# A minibinder against biotin synthase

The target is biotin synthase from Deferribacterales, the radical SAM enzyme that inserts sulfur into dethiobiotin to make biotin. The modelled site consists of a pocket lined by β-strands and a rim built mostly from loops.

Target sequence, possibly a single domain: MNQFELLADKILKNKTPKDEELLSILETDDLEDLLKVSVKIRKHFFGNTVHLCSILNTKSGMCGEDCKFCAQSKHYNVDIVKHPFVKEEKINDFIDKNENTNLHRLCFVTSGKKLVRKEVNKLSELIRDSFTSKKFCASVGVLSEEELKILKEAGVSRYHHNLETSRSFYDKICTTHSYNERVKTVKKAKEIGFSVCCGGIFGMGESDEDILELASTLKELDVDSIPINFLNSIKGTPFEKYNFLTPEKCLKIIVFFRFYFPDKEVLVCAGRIENIKHLHEKVFDAGASGIMTGDYLTRKGRTYRQDLQMIEKIGYSVL

Starting binder, 64 residues with three helices: QEMSEEAREKLEGMLNSDSFLHQFYGNQLLKLWYEEGFSDAEEFLELVKEVIEQTEEQSAEIFN

Computed backbone of the complex, before any changes:
């Protein structure tokens, strides 16, 4: 019985692994044996089921951009994806047209901006007035306690807010936002009664010890779901070499979170295809209980049908 | 050589963004300019524009 088989037996007996045992997952060269072991833990807690989730970006852009600059960005060949809070018909279409899909959860997100009170109220109204079998998640920024309660009462069952990385690494790479503010937002959402989705972005130059530190913080916060994003490289820039994740390392990170959180949801999100490449079908054996997939209504949404077909082909069942 | 005002304004936008990805690359760009010896103001502005362009779609899709 190899070290990972012994570790999995420990986990299935509800015993906590030592830090060095968990770090060995990230360091091993024996991915095939690791996956055989991780799938045992995954199947013990989740069977062969998979949750599919999809996002609607409700508002995007960079804080502080001039509206006239936004209107003229095409003149400078700067392709900045941004938009104000979307029209209500787009929200309604996202909800209504996905009723007949195998999506488990529909997620409303923002990028670069947060929702303001008026927008929180509108989103809540639309969710409250919807008729759907789907569950809702929101990831719309650092909101006040009252704004979070508005979403919860409207029927949003899960709130997403990442810590992004370990406190130690975060303090090295971000000076404009407090790690403590992120922690407070997660705690508030938990206290209000949300299921909490909280994870990070990998491939930014963090160490294996940083990954362990992040996991330790997530455990202290008693998070319910761990979303894993993988950073895509910025090609043709000095930063192209800052993203060094291999497909194998991505899978080992997923295994690590399955071992650390045996019965929690692990969701593989942005950067899945681009970073895991030819091994992307292995995410569920590695321990993912779900993936973020494309909206089938968009041209990018061919990913939904491809993901559904892949899941069935490899012997898993969308729940 | 001093950073152009346009590059400074774009970097401030990145650093003040609610997107962690923008914050991350904004800090990396500042480090490149002030600590790692990037000195051509026009090349730096074009680099800032390129980084913003490549990260915007990724930032919109990250579960952040």
């Amino acid at each position: 019985m190899n070290q990972f088989e012994l570790l999995a037996d420990k986990i299935l007996k509800n015993k906590t692994p030592k830090d060095e045992e968990l770090l060995s997952i990230l360091e091993t060269d024996d991915l095939e044996d690791l996956l055989k072991v991780s799938v045992k833990i995954r199947k013990h807690f989740f069977g062969n089921t998979v949750h599919l989730c999809s996002i609607l970006n409700t508002k995007s852009g960079m804080c502080g951009e001039d509206c006239k600059f936004c209107a003229q960005s095409k003149h400078y060949n700067v392709d900045i994806v941004k938009h104000p809070f979307v029209k209500e018909e787009k929200i309604n279409d996202f909800i209504d047209k996905n009723e007949n899909t195998n999506l488990h959860r529909l997620c409303f997100v923002t990028s670069g901006k947060k929702l303001v009170r008026k927008e929180v109220n509108k989103l809540s109204e639309l969710i409250r007035d919807s008729f759907t079998s789907k569950k809702f998640c929101a990831s719309v920024g650092v909101l006040s306690e009252e704004e979070l309660k508005i979403l919860k009462e409207a029927g949003v069952s899960r709130y997403h807010h990442n810590l992004e990385t370990s406190r130690s690494f975060y303090d090295k790479i971000c000076t404009t936002h407090s790690y403590n503010e992120r922690v407070k937002t997660v705690k508030k959402a938990k206290e209000i009664g949300f299921s909490v989705c909280c994870g990070g972005i990998f491939g930014m130059g963090e160490s294996d010890e940083d990954i362990l530190e992040l996991a330790s913080t997530l455990k202290e916060l008693d998070v319910d779901s761990i979303p894993i994003n993988f950073l895509n490289s910025i090609k043709g820039t000095p930063f192209e070499k800052y993203n060094f994740l291999t497909p194998e390392k991505c899978l080992k990170i997923i295994v690590f979170f399955r071992f650390y959180f045996p019965d929690k949801e692990v969701l593989v999100c942005a950067g899945r295809i681009e970073n895991i490449k030819h091994l992307h079908e292995k995410v569920f054996d590695a321990g993912a209980s779900g993936i973020m997939t494309g909206d089938y209504l968009t041209r990018k949404g061919r990913t939904y049908r491809q993901d559904l077909q892949m899941i069935e082909k490899i012997g898993y069942s969308v729940l | 050589q001093e950073m152009s005002e346009e590059a400074r304004e774009k970097l401030e936008g990145m650093l003040n963004s609610d997107s962690f990805l923008h914050q991350f690359y904004g800090n990396q760009l500042l480090k490149l300019w002030y600590e790692e010896g990037f000195s051509d103001a026009e090349e730096f502005l074009e680099l800032v524009k390129e980084v913003i362009e490549q990260t915007e779609e990724q930032s919109a899709e990250i579960f952040n």

All structures and outcomes here come from computation, so gains and losses reflect predictions rather than measured affinities. Each design is made from, and compared with, the best one so far, called the template.

## Helix 3 and the loop after helix 1

Glu61Leu leaves predicted affinity about the same. Near the end of helix 3, the glutamate only grazes target Ile55, Ala270 and Lys300, while leucine rests against target Arg299. The negative charge seems dispensable in this setting, and the starting binder remains the template.

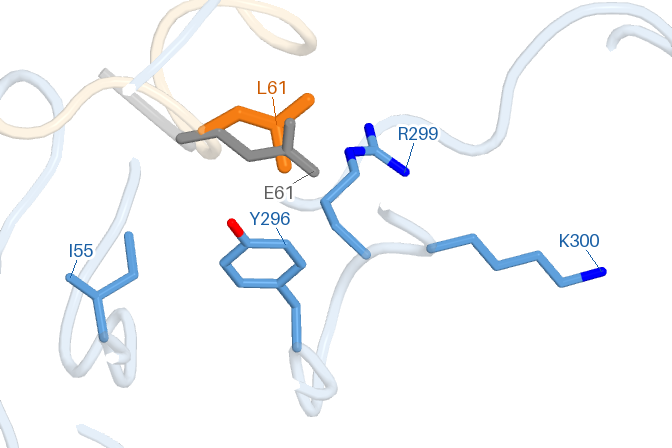
Glu61Leu beside target Ile55, Tyr296, Arg299 and Lys300, with the old side chain gray, the new one orange and target residues blue. Dashes in these pictures mark polar contacts in a single prediction; only those that persist from model to model count as bonds in the text.

Ser17Ala + Ser19Ala causes a large predicted loss. Both serines lie in the loop after helix 1 and make only light contact around target Gly112, yet the variant cannot be placed reliably on the target. Their hydroxyls may help shape the loop, but the contacts do not explain the result.

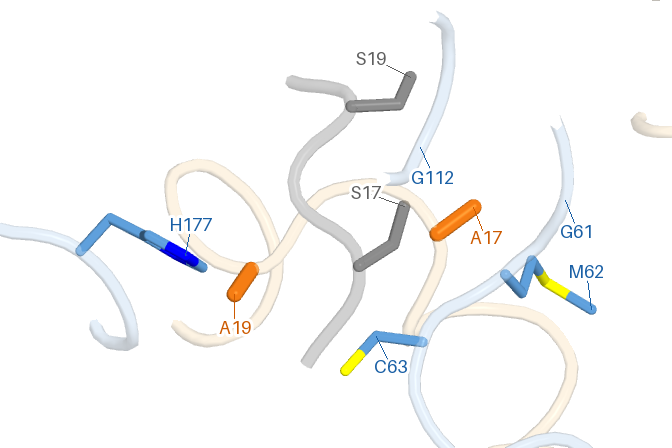
Ser17Ala + Ser19Ala laid onto the template's pose, near target Met62, Gly112 and His177.

With Ile62Val, predicted affinity holds steady. At the tip of helix 3, valine meets the same target residues as isoleucine: Ile201, Asn229 and Ala270. A smaller branched hydrophobe apparently suffices, although binder Ser59 loses its hydrogen bond to target Ser111. The template keeps isoleucine.

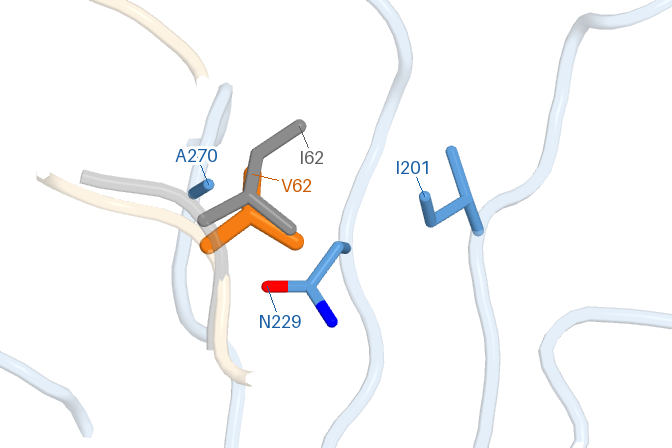
Ile62Val with target Ile201, Asn229 and Ala270.

Leu15Val + Asp18Val decreases predicted affinity. In helix 1, Val15 keeps the backbone hydrogen bond to target Thr176 but loses leucine's packing there. In the loop, Val18 still touches target Lys113 but lacks aspartate's hydrogen bonds to the backbone of target Gly112 and Lys114. Either substitution could be responsible, and neither is kept.

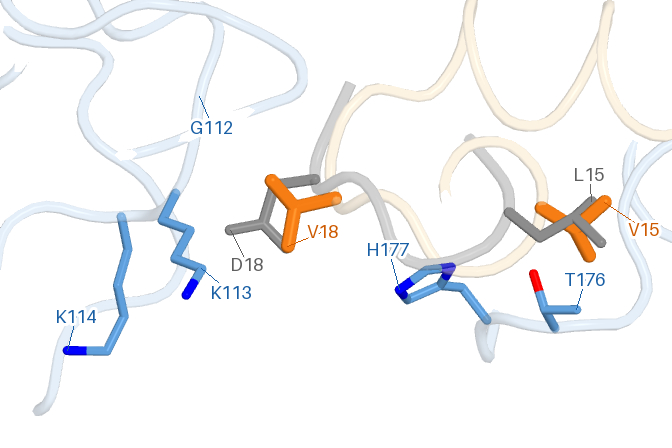
Leu15Val + Asp18Val with target Gly112, Lys113, Lys114 and Thr176.

Glu56Asp makes no appreciable difference to predicted affinity. This helix 3 residue exchanges packing against target Ile80 for contact and a salt bridge with target Lys82. The new ion pair may merely replace what is lost, and the template stays as it is.

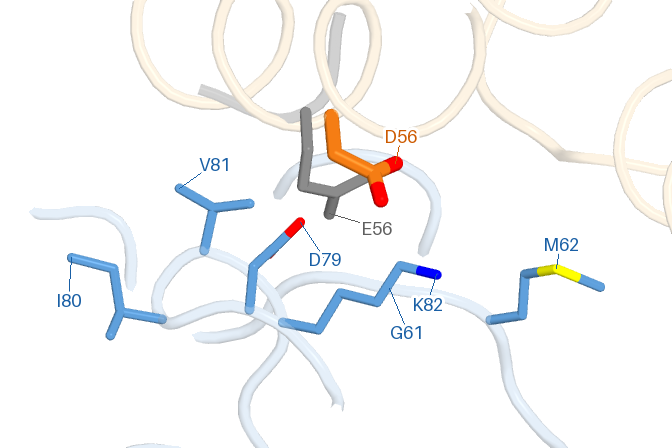
Glu56Asp with target Met62, Ile80 and Lys82.

## The pocket and the rim beside helix 2

Glu6Ile + Phe63Gly brings a predicted gain, and both substitutions enter the template. Position 6, in helix 1, has no stable target contact before or after. In the binder's tail, Phe63 reaches among target Val109, His160, Pro227 and Met292, with backbone hydrogen bonds to target His160, Asn162 and Asn229, whereas glycine only brushes the pocket. Meanwhile, binder Ser17 and Gln58 gain hydrogen bonds to the backbone of target Gly112 and Phe230, respectively. Removing the ring may let the binder settle better, though neither substitution is tested alone.

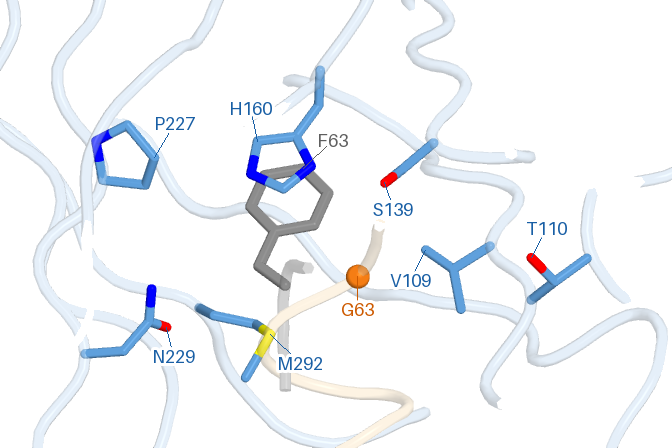
Phe63Gly with target Val109, Ser139, His160, Pro227 and Met292.

Leu21Gln lowers predicted affinity and is not kept. The helix 2 leucine lightly touches target Ile201 and Leu231. Glutamine lies more firmly against Leu231, but an amide is costly to strip of water and probably suits this nonpolar patch poorly.

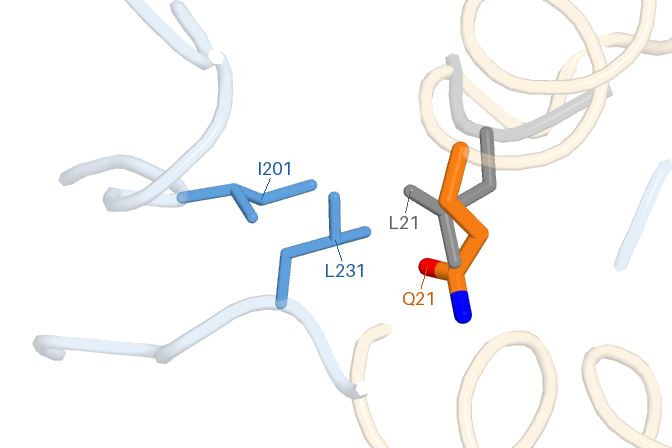
Leu21Gln with target Ile201 and Leu231.

With Gln28His, predicted affinity increases, and the design becomes the template. Both residues reach from helix 2 to target Phe239 and Tyr242, and histidine gives up glutamine's hydrogen bond to Tyr242. Its flat ring may fit these aromatic neighbours better. A new hydrogen bond between binder Glu9 and target Ser73 could also contribute.

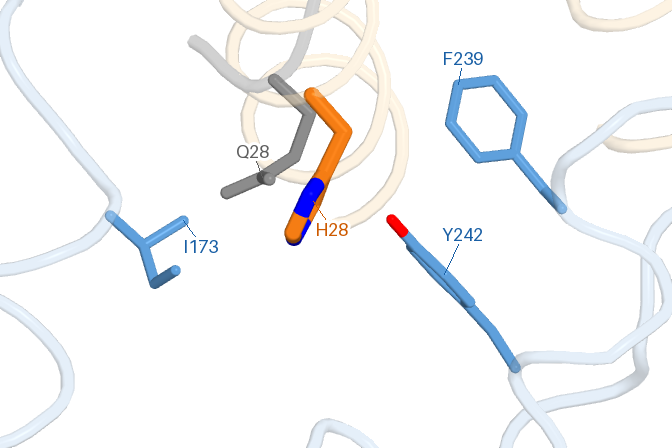
Gln28His with target Ile173, Phe239 and Tyr242.

## The binder's C-terminal end

Asn64Gln gives a predicted loss. The terminal asparagine uses its side chain and backbone to form hydrogen bonds with target Thr110, Gly112, Lys113, Ser139, His161 and Arg182. Glutamine retains only glancing contacts. It carries the same amide, so the extra methylene probably puts the network out of register. Asn64 stays.

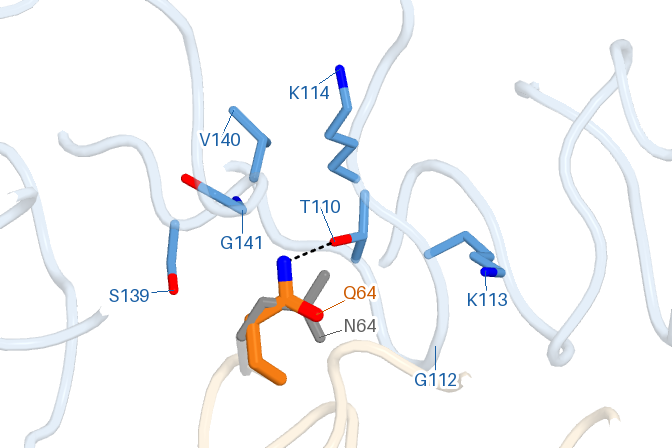
Asn64Gln with target Thr110, Gly112, Lys113 and Ser139.

Ile62Thr sharply decreases predicted affinity. Threonine preserves the packing against target Ile201 and Asn229 and the backbone hydrogen bond to target Asn162, but binder Glu57 loses its hydrogen bonds to target Thr298. Similarly sized valine is tolerated, albeit in an earlier template, which suggests that the cost comes from bringing a hydroxyl into a partly nonpolar spot.

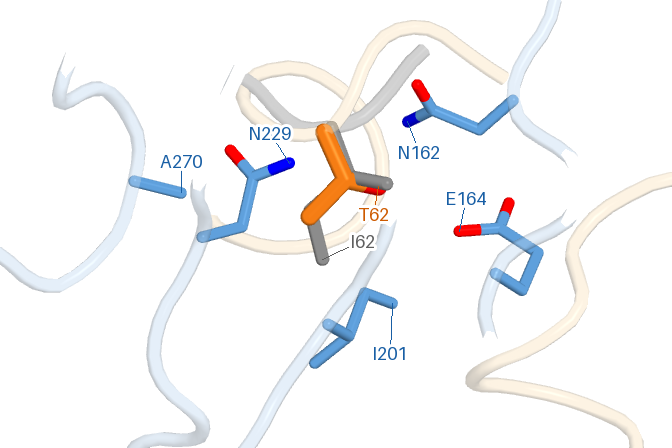
Ile62Thr with target Asn162, Ile201 and Asn229.

## Helix 2 along the rim

Gln23Arg leaves predicted affinity essentially unchanged. Glutamine sits against target Cys174 and forms a hydrogen bond with target His177. Arginine touches both and bonds to target Tyr170 instead, but it also approaches target Arg182, whose like charge may cancel any benefit. The template retains glutamine.

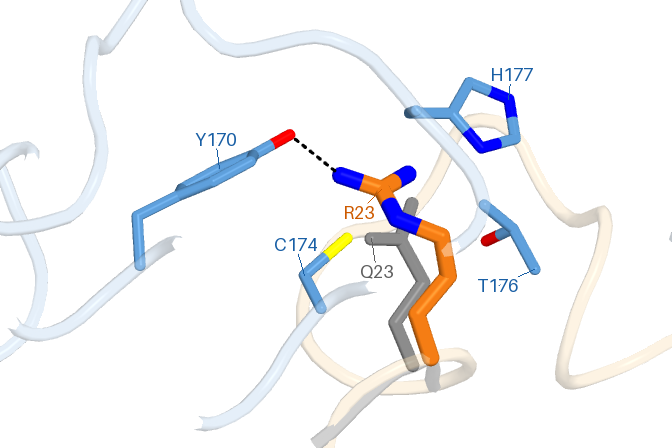
Gln23Arg with target Tyr170, Cys174 and His177.

For Leu32Lys, the result is a predicted loss. Leucine only skims target Pro238 and Phe239, while lysine makes fuller contact with them. Neither offers a negative charge to pair with the amine, so the closer approach may not repay the cost of placing a charge beside a hydrophobic surface.

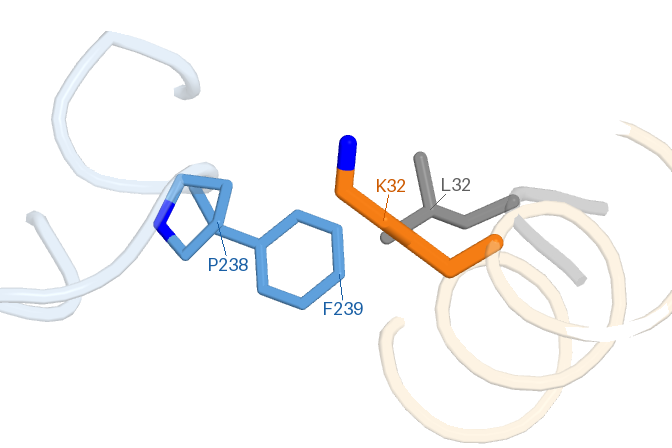
Leu32Lys with target Pro238 and Phe239.

Tyr25Trp + Ile62Thr is about level with the template in predicted affinity and is not adopted. Tryptophan keeps tyrosine's contacts with target Leu231, Ile234 and Phe239 and extends to Ser233 and Tyr242, but loses the hydrogen bond to the backbone of target Asn232. Thr62 keeps isoleucine's contacts. Since Ile62Thr alone causes a large predicted loss on the same template, the broader ring appears to compensate for it.

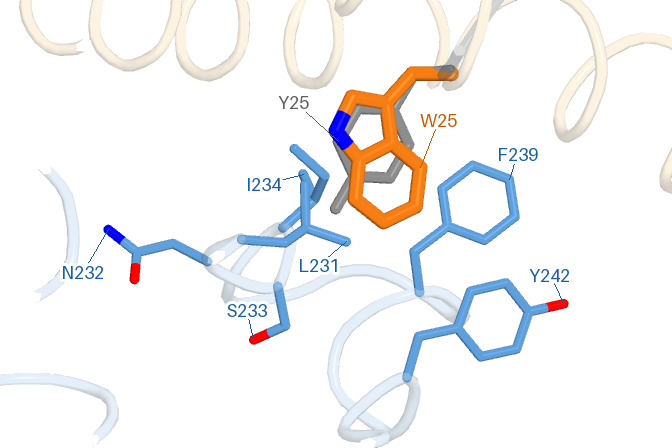
Tyr25Trp with target Leu231, Ser233, Ile234, Phe239 and Tyr242.

## Where helix 3 enters the pocket

Gln58Val + Gly63Thr produces a large predicted loss. Val58 still touches target Asn232 but cannot make glutamine's hydrogen bonds to the backbone of target Phe230 and Asn232. Where glycine makes little contact, Thr63 presses against target Val109, Ser139 and His160 and bonds to His160. Lost anchoring, crowding in the pocket or both could account for the outcome.

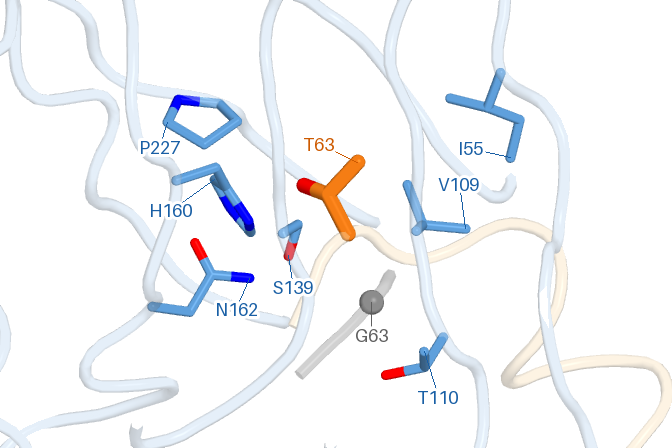
Gly63Thr with target Val109, Ser139 and His160.

## The rim around target Ile173 and Cys174

With Asn27Leu, predicted affinity falls steeply. The helix 2 asparagine forms a hydrogen bond with the backbone of target Ile173, which a leucine side chain cannot do. No dependable model of the complex emerges, suggesting that this bond helps position the helix.

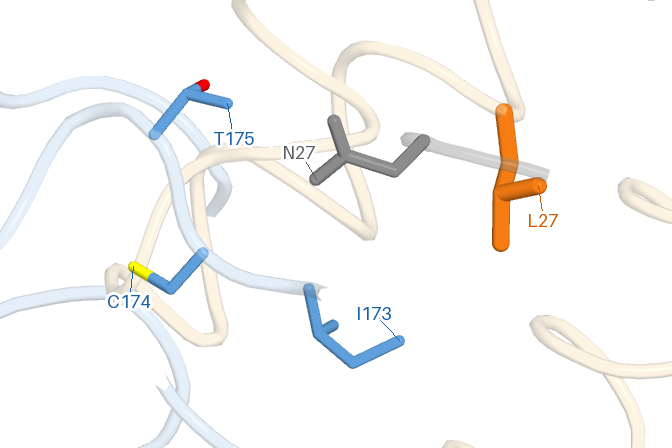
Asn27Leu laid onto the template's pose, near target Ile173, Cys174 and Thr175.

Leu21Ile + Asn27Val greatly decreases predicted affinity, and the binder's placement is uncertain. In the template, Leu21 only grazes target Leu231, while Asn27 supplies the bond to target Ile173 that valine cannot. The Asn27Leu result makes position 27 the likelier cause, but the effect of Leu21Ile alone is unknown.

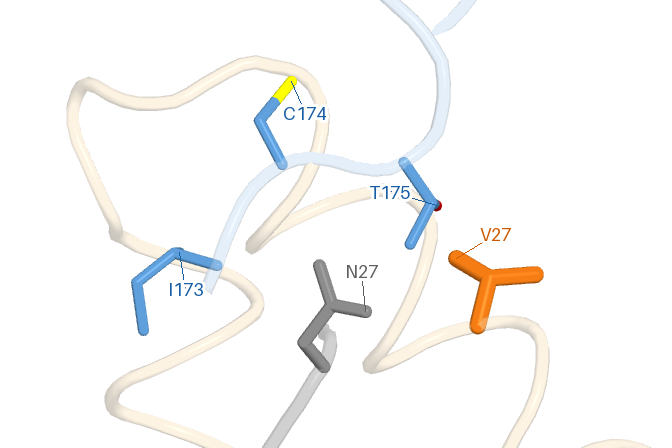
Asn27Val laid onto the template's pose, near target Ile173, Cys174 and Thr175.

Gln23Tyr leads to a large predicted loss, with no trustworthy bound arrangement to inspect. Glutamine and arginine are both flexible and both fit beside target Cys174 and His177, so a rigid ring may be too awkward for this space.

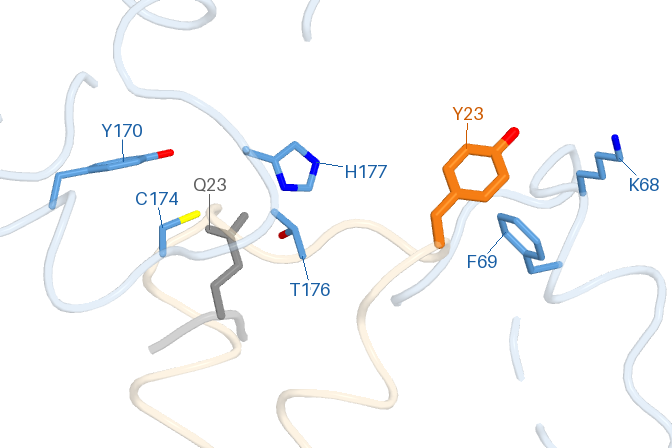
Gln23Tyr laid onto the template's pose, near target Tyr170, Cys174 and His177.

## The whole interface

The best design carries Glu6Ile + Gln28His + Phe63Gly and shows a large predicted gain over the start, with a confidently modelled interface.

Its sequence: QEMSEIAREKLEGMLNSDSFLHQFYGNHLLKLWYEEGFSDAEEFLELVKEVIEQTEEQSAEIGN

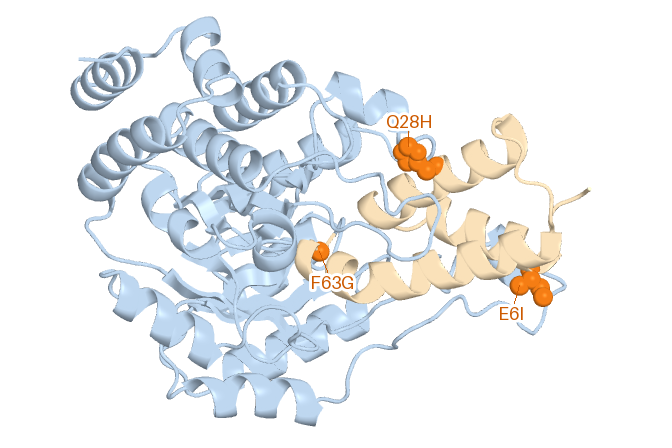
The final complex, with the target pale blue, the binder pale orange and side chains that differ from the start as orange spheres.

Along the rim, the predictions favor an aromatic face on helix 2. Binder Phe20 and Phe24, which are never varied, cover target Ile173 and Met204. Binder Tyr25 and His28 meet the patch around target Phe239, and tryptophan at 25 is promising but untested alone. Beside this face, the favored binder residues are asparagine at 27 for its bond to the target backbone, a flexible polar residue at 23, and leucines at 21 and 32.

Toward the pocket, the predictions favor a branched hydrophobe at binder position 62 and asparagine at 64. They also support glycine at 63 and keeping binder Gln58, Leu15 and the Ser17–Asp18–Ser19 loop, although that evidence comes from paired substitutions.

The changes to avoid in the binder are a nonpolar residue at 27, a bulky ring at 23, added polarity at 21 or 62, a positive charge at 32 and a longer amide at 64. On this target, extra contact alone is a poor guide to predicted affinity, and side chains appear to need the length and polarity that match their surroundings.